# Design review: a minibinder against a Pseudoalteromonas YecA family protein

The target was a YecA family protein from Pseudoalteromonas, possibly a single domain of it.

Target sequence: MLEFSFTEQHKALLTDYLSSTEQALPYAVCEGYLFAIICSPAGIEMEQWLTIVSGGDEQIAEEHVFALMALHHDISERVFSGQFQLPYTSMAVAELQQWSQGFLAGIEHFYAGLVNSEVLNDELKQALISSTEQLGFFSLDQSQIAAYCDANNVELNSFCQQQHEIANEFAVAYVQLVENAAVESGLYEEEG

The site was mostly helical, mixing aromatic and aliphatic patches with several glutamates. The starting design was a 64-residue minibinder with four helices.

Starting sequence: MPLKDRLAALSPADREEELRRHRERVARIIERAREILDQPPGDRSAFDFFREVPGGTVAERLAR

Co-folded model of the target and the binder:
Amino acid sequence: MLEFSFTEQHKALLTDYLSSTEQALPYAVCEGYLFAIICSPAGIEMEQWLTIVSGGDEQIAEEHVFALMALHHDISERVFSGQFQLPYTSMAVAELQQWSQGFLAGIEHFYAGLVNSEVLNDELKQALISSTEQLGFFSLDQSQIAAYCDANNVELNSFCQQQHEIANEFAVAYVQLVENAAVESGLYEEEG
Amino acid sequence: MPLKDRLAALSPADREEELRRHRERVARIIERAREILDQPPGDRSAFDFFREVPGGTVAERLAR
């Protein structure tokens, strides 16, 4: 049985491990990736996501595996209790960029199958597309965001703060949208 | 707890009620999503930000 709490000690261990391990996902990328696969309709087995996050490190120490499992559990509890919030403020631009990069990498496991489904109604499909775009916002080219803001006479920091607020609304709801798409697509049906 | 696991733990009658509640929650999420997307950034109405920024759509992002 894993300990429920994810601690600052776990975060420090993982930050150091991931930054020093070739091909491993940086910590903020890992957070976004884990959020996406936790929301995935079929789920992703620990061996698979552990391999991806660690960059295929065959020498990963047990303490790092345990810390990653604690992180995964912490995110999962927040997601399924409706309490998930993006782990970075709108001022943490680099970390938000990494989080969105990880998120988009994680949805590669399931997104195309859902949005190309012929059985989903258009409103659900559009909500899924829009929420996914919003959660990927922070990894857009920063110069293009700035150019958009300049062209539209919008202050960049205020715009990004608004996008962060919207992203938090969608992040709380995202797993429910994916779960409904999975139900409507028959993904949870068993031949019995 | 994932919806799949919650449904597996319920009687057939209770599963139908849980699915009804889930669809109601999702309907409210969809309505909120439409409200947000209809709000223009700045002074521009009907603006589709993710369609105007190069590489902004998820389809473009996943295609590289």

Binder helix 2 lay along the target from Ile166 to Glu184, helix 3 covered target Phe137, Leu140 and Tyr148, and helix 4 reached target Tyr111. All structures and outcomes were computed rather than measured, with each effect judged by comparing predicted interfaces. Every step mutated the best design so far, called the template, and was compared with it.

## Step 1: Phe47Leu/Gly55Ser

Phe47Leu/Gly55Ser came out behind in the prediction. Binder Phe47, in helix 3, had no stable target partner, and loop residue Gly55 only grazed target Leu140. The variant could not be placed reliably, so its contacts offered no explanation.

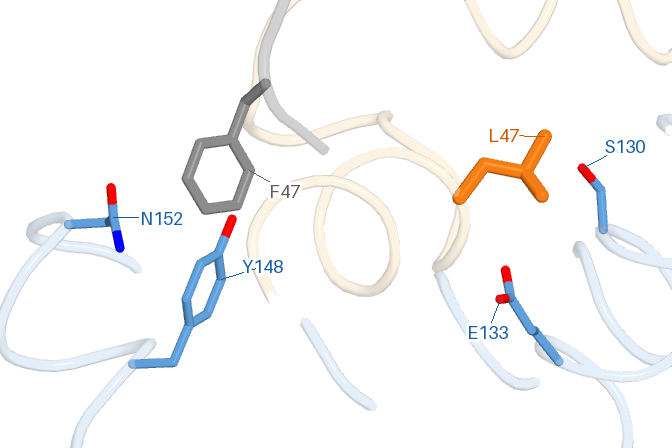
Phe47Leu overlaid on the template pose, with the old side chain gray, the new one orange, and target Ser130, Glu133, Tyr148 and Asn152 blue. Throughout, dashed lines are the polar contacts of just the one model drawn; the text follows the consensus of the predictions, so the two can differ.

## Step 2: Arg32His/Pro54His

The modelled interface deteriorated with Arg32His/Pro54His. Binder Arg32 had formed a salt bridge from helix 2 to target Glu169, while Pro54 in helix 3 brushed target Gln144. Histidine, shorter and mostly neutral, would probably replace that arginine poorly, but the variant's pose was uncertain and neither mutation was isolated.

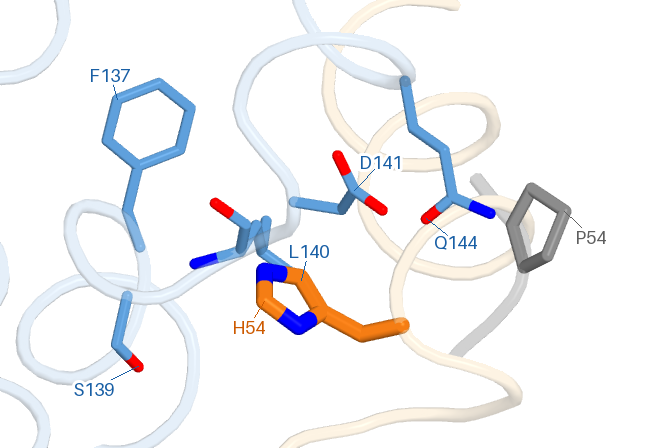
Pro54His overlaid on the template pose, with target Phe137, Leu140 and Gln144.

## Step 3: Leu19Gln/Phe47Asp

Leu19Gln/Phe47Asp was predicted to diminish binding sharply. Binder Leu19, in helix 2, had rested against target Val183, whereas Phe47 lacked a steady contact. No dependable pose emerged. Aspartate may have been repelled by nearby target Glu133, though both mutations removed hydrophobic side chains and either could have contributed.

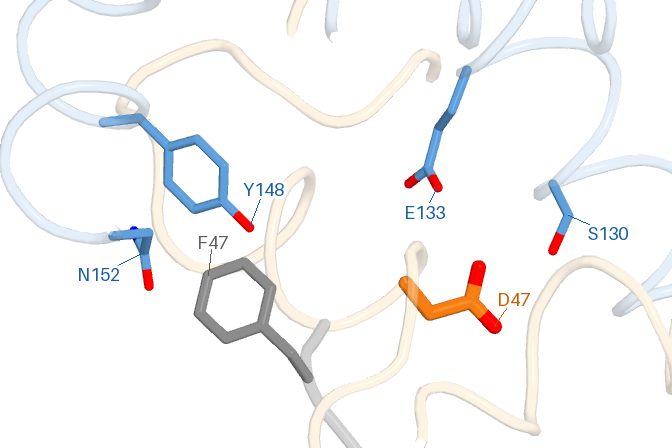
Phe47Asp overlaid on the template pose, with target Ser130, Glu133, Tyr148 and Asn152.

## Step 4: Phe47Leu

Phe47Leu alone left the prediction essentially unchanged. The leucine settled against target Ser130, a contact phenylalanine had not made, but the starting design remained the template. This suggested that the setback in step 1 came from Gly55Ser or the pairing, perhaps because the loop needed glycine's flexibility.

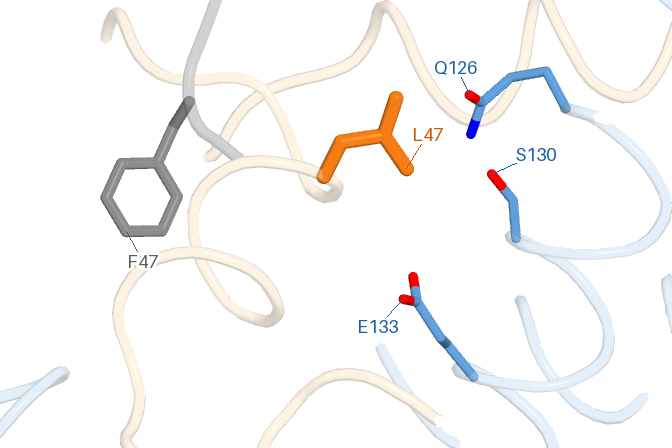
Phe47Leu with target Gln126, Ser130 and Glu133, the template overlaid on the new pose.

## Step 5: Phe47Leu/Pro54Met

With Phe47Leu/Pro54Met the modelled interface improved, and the variant became the template. Binder Leu47 now lay against target Ser130, Glu133 and Gln134, while Met54 found no consistent partner. Among the surrounding shifts, binder Ala46 reached target Phe159, and binder Phe50 exchanged target Gln134 for Gly136. Since Phe47Leu alone had been neutral, replacing the proline seemed to matter, possibly by letting helix 3 settle differently.

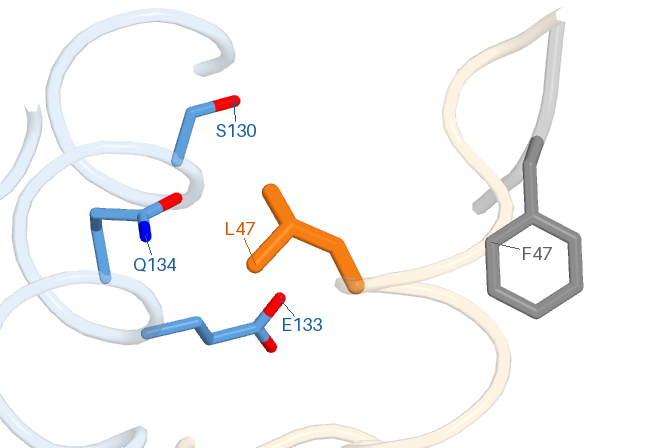
Phe47Leu with target Ser130, Glu133 and Gln134, the previous template overlaid on the new pose.

## Step 6: Pro2Gly/Phe50Met

Pro2Gly/Phe50Met fell behind the template in the prediction. Near the binder's N terminus, Pro2 had leaned on target Phe80, which glycine only skimmed. In helix 3, Met50 kept the phenylalanine's contacts with target Glu133, Gly136, Phe137 and Leu140. Both replacements were more flexible, and either may have loosened the fit.

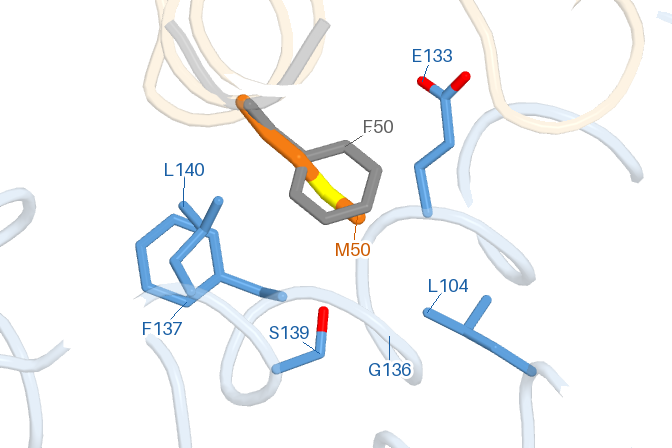
Phe50Met among target Glu133, Gly136, Phe137 and Leu140.

## Step 7: Arg25Tyr/Val26Thr

Predicted binding diminished with Arg25Tyr/Val26Thr, both in helix 2. Binder Arg25 had hydrogen-bonded to target Gln176, whereas tyrosine merely rested against it. Binder Val26 had touched target Gln176 and Asn180, and the more polar threonine kept only Asn180. A poorer hold on Gln176 was a plausible shared cause.

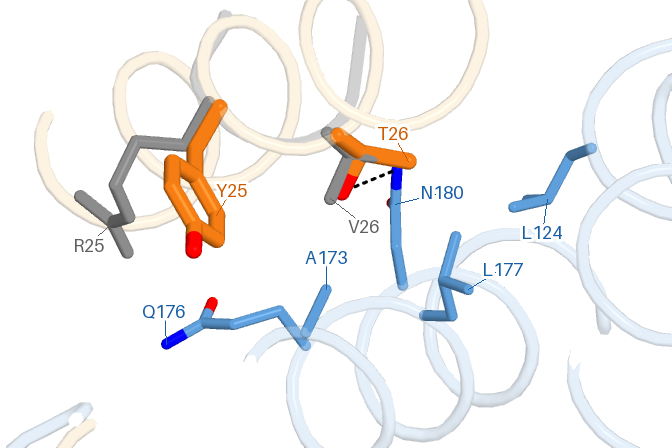
Arg25Tyr/Val26Thr with target Ala173, Gln176, Leu177 and Asn180.

## Step 8: Ser45Asp

Ser45Asp came out far ahead in the prediction and was carried forward. In the loop before binder helix 3, serine and aspartate alike made only glancing contact with target Tyr148, so direct contact did not explain the gain. Nearby, however, binder Asp43 acquired a hydrogen bond to target Gln163 and packing against Ile166. Aspartate often stabilizes the start of a helix, and it may have organized this loop that way.

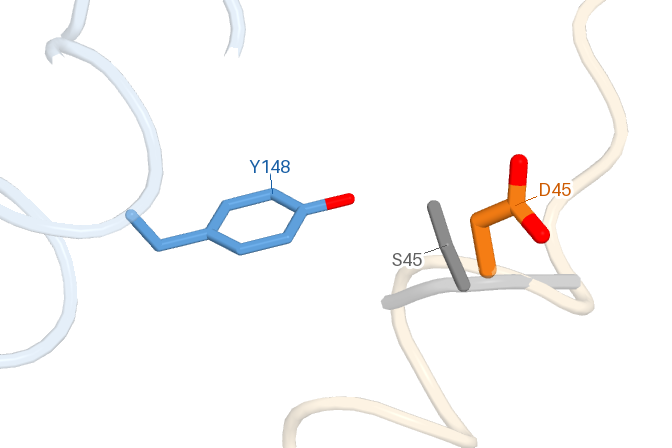
Ser45Asp beside target Tyr148.

## Step 9: Leu37Ala/Ala46Pro

Leu37Ala/Ala46Pro was predicted to boost binding, and both mutations entered the template. Shortening binder Leu37 removed a helix 2 contact with target Ser130. Binder Ala46 had touched only target Phe159, but proline nestled among Phe137, Tyr148, Phe159 and Gln163. The backbone of binder Arg44 gained hydrogen bonds to target Tyr148 and Asn152, while binder Asp43 lost its recent contacts. Proline suits both a helix's first turn and aromatic neighbours, a plausible benefit, although neither mutation was tested alone.

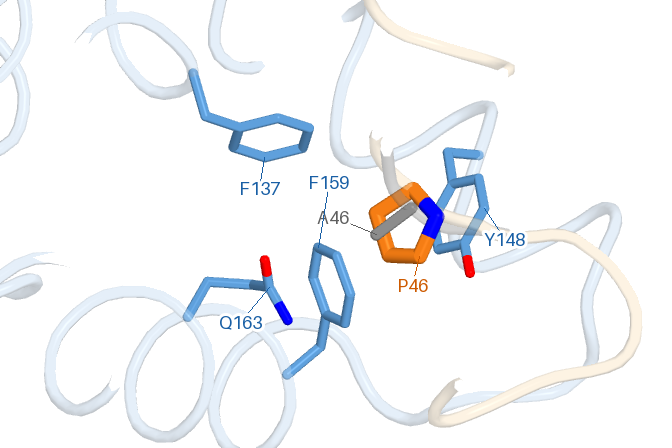
Ala46Pro among target Phe137, Tyr148, Phe159 and Gln163.

## Step 10: Phe50Thr

Phe50Thr made the modelled interface deteriorate markedly. The binder's phenylalanine had spanned target Glu133, Gly136, Phe137 and Leu140, and threonine reached only Glu133. This single mutation tied the loss to position 50, where a small polar side chain apparently could not cover the hydrophobic patch.

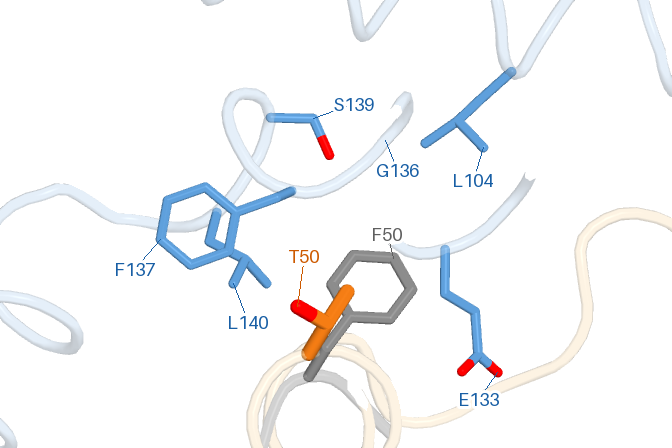
Phe50Thr with target Glu133, Gly136, Phe137 and Leu140.

## Step 11: Pro41Leu/Phe50Tyr

The prediction put Pro41Leu/Phe50Tyr behind the template. In the binder loop, Leu41 kept proline's contact with target Phe159, added Gln162 and made a backbone hydrogen bond to Tyr148. Binder Tyr50 retained all the phenylalanine's partners. These contacts did not account for the decline; a partly buried hydroxyl or a looser loop might have.

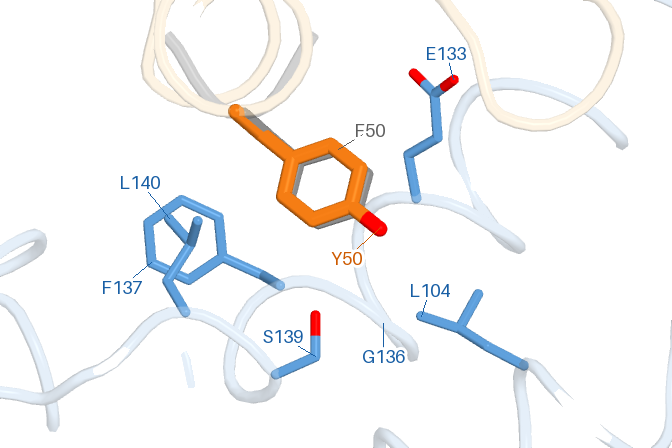
Phe50Tyr with target Glu133, Gly136, Phe137 and Leu140.

## Step 12: Asp43Leu/Leu62Lys

Asp43Leu/Leu62Lys greatly diminished predicted binding. Binder loop position 43 stayed peripheral, grazing target Val154 instead of Asn152 and Asn153. In helix 4, binder Leu62 had packed against target Glu108 and Tyr111, and lysine held neither, despite the glutamate's opposite charge. Lost nonpolar packing was a reasonable explanation, though the loop mutation could also have contributed.

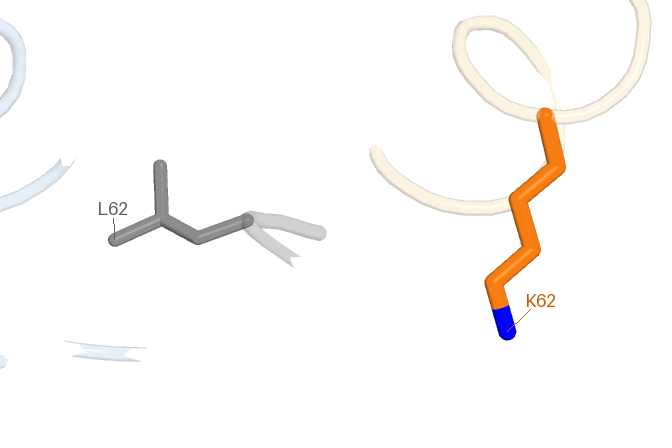
Leu62Lys, with the template overlaid on the new pose and no target residue near enough to draw.

## Step 13: Arg15His/His22Gln

With Arg15His/His22Gln, both in helix 2, the modelled interface deteriorated. Binder Arg15 had only brushed target Gly192, and histidine made no lasting contact. Binder His22 had lain against target Gln176 and Asn180 and hydrogen-bonded to their backbones; glutamine kept just the Gln176 packing. The ring may have fitted this helical surface better, but its role was not isolated.

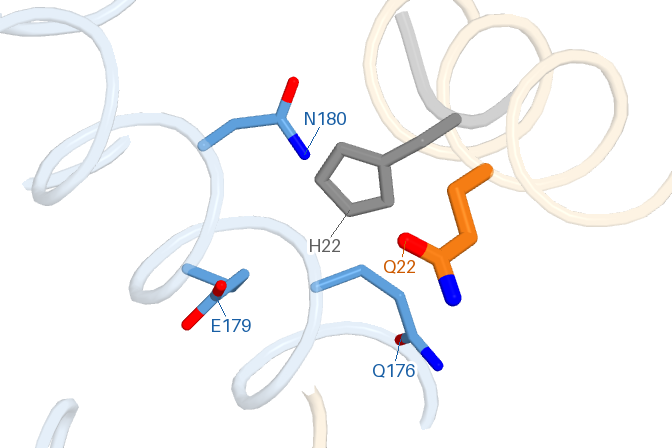
His22Gln with target Gln176, Glu179 and Asn180.

## Step 14: Arg25Lys

Arg25Lys came out about level in the prediction and was not adopted. The binder arginine's hydrogen bond to target Gln176 gave way to a faint contact. That bond therefore seemed dispensable, at least with a positive charge retained, and its loss alone was unlikely to explain step 7.

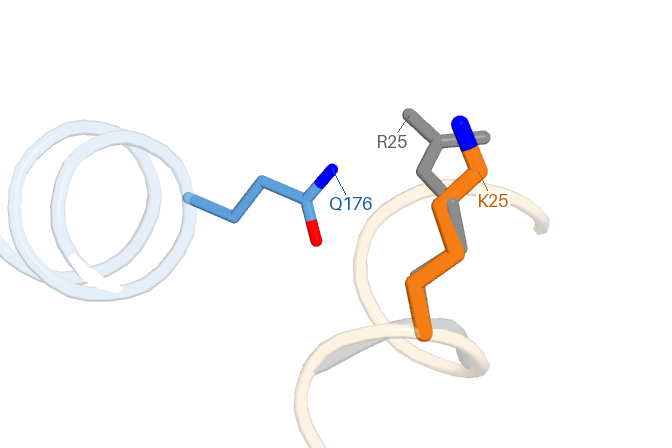
Arg25Lys beside target Gln176.

## Step 15: Asp43Lys/Ala59Val

Asp43Lys/Ala59Val landed far behind in the prediction. Binder Asp43 had lightly touched target Asn152 and Asn153, and Ala59 in helix 4 had skimmed target Tyr111, Val115 and Asn116. Neither replacement held a steady contact, and binder Arg44 lost its backbone hydrogen bond to target Asn152. Charge reversal in the loop or a branched residue in the helix may have disturbed the local structure.

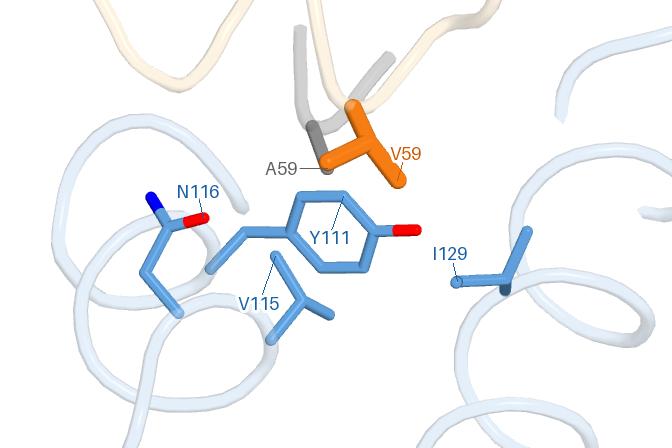
Ala59Val with target Tyr111, Val115, Asn116 and Ile129.

## Step 16: Phe49Ser/Met54Tyr

A large drop in binding was predicted for Phe49Ser/Met54Tyr, both in helix 3. Binder Phe49 had covered target Leu140, Gln144 and Tyr148, and serine engaged none of them. Binder Met54, which by now rested on target Leu140, became a tyrosine against target Gln101. The pose shifted, and binder Arg44 lost its backbone hydrogen bonds to the target. Together the mutations probably removed too much packing around Leu140.

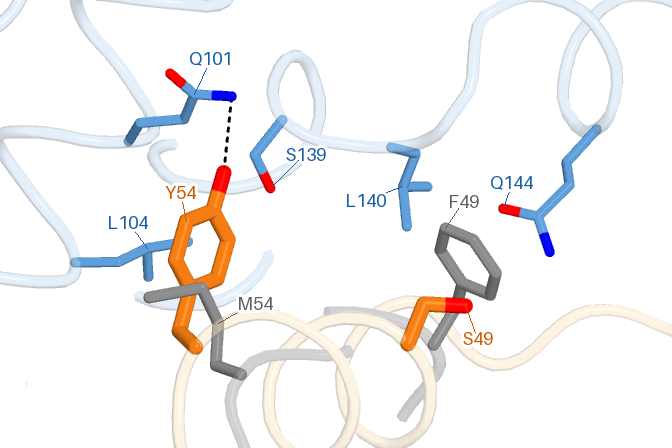
Phe49Ser/Met54Tyr with target Gln101, Leu140 and Gln144, the template overlaid on the new pose.

## Step 17: Leu19Lys/Arg25Lys

The modelled interface held roughly steady with Leu19Lys/Arg25Lys, and the template was retained. Binder Lys19 met target Val183 as leucine had, presumably through its aliphatic stem, while Lys25 again gave up the hydrogen bond to target Gln176. This tolerance at position 19 hinted that Phe47Asp had been the larger problem in step 3.

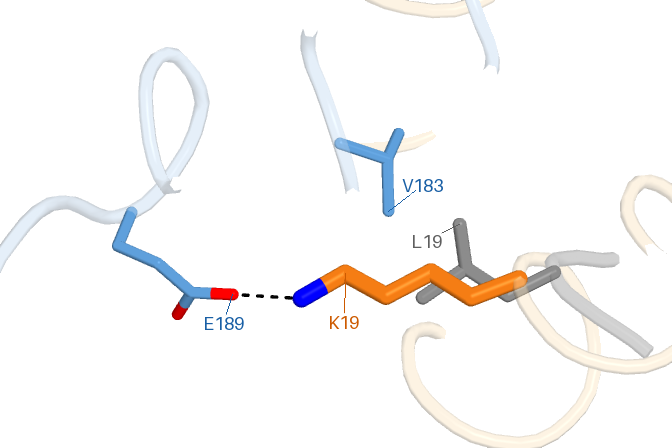
Leu19Lys with target Val183 and Glu189.

## The resulting design and what the target wanted

The best design was that of step 9, carrying Leu37Ala/Ser45Asp/Ala46Pro/Phe47Leu/Pro54Met. It came out far ahead of the start, with a confidently predicted interface.

Final sequence: MPLKDRLAALSPADREEELRRHRERVARIIERAREIADQPPGDRDPLDFFREVMGGTVAERLAR

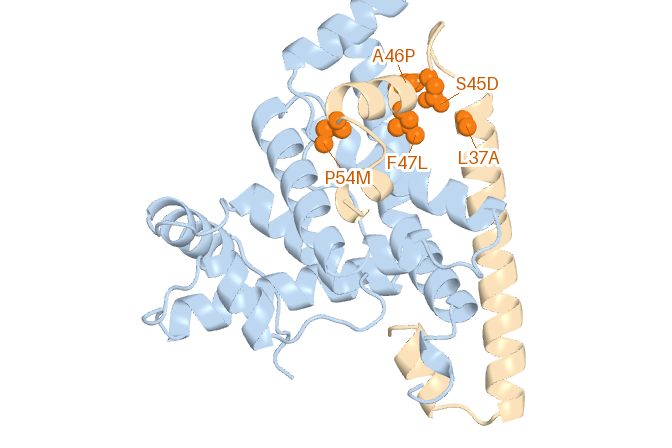
The whole final complex, with the target pale blue, the binder pale orange and the side chains that differ from the start as orange spheres.

The predictions favored a hydrophobic helix 3 against target Phe137, Leu140, Tyr148 and Phe159, built from binder Pro46, Phe49, Phe50 and Met54 and preceded by Asp45. The evidence was clearest for aspartate at 45 and a large nonpolar side chain at 50, each isolated by a single mutation; the other preferences rested on paired changes.

Elsewhere, the favored design kept binder His22 and Val26 against target Gln176 and Asn180, binder Arg32 opposite target Glu169, and binder Leu62 on target Tyr111. Binder Ile29, Ile30 and Ile36 added packing, and Arg23, Arg34 and Arg51 paired with target glutamates, though none of these was varied. Binder positions 19 and 25 tolerated lysine.

The predictions disfavored variants with small polar residues at binder positions 49 or 50, aspartate at 47 or lysine at 62, and even methionine or tyrosine at 50 appeared only in pairs that fell behind. Pairs replacing binder Asp43, Gly55 or Ala59 also lost ground, so light contact with the target was no assurance that a position was free to change.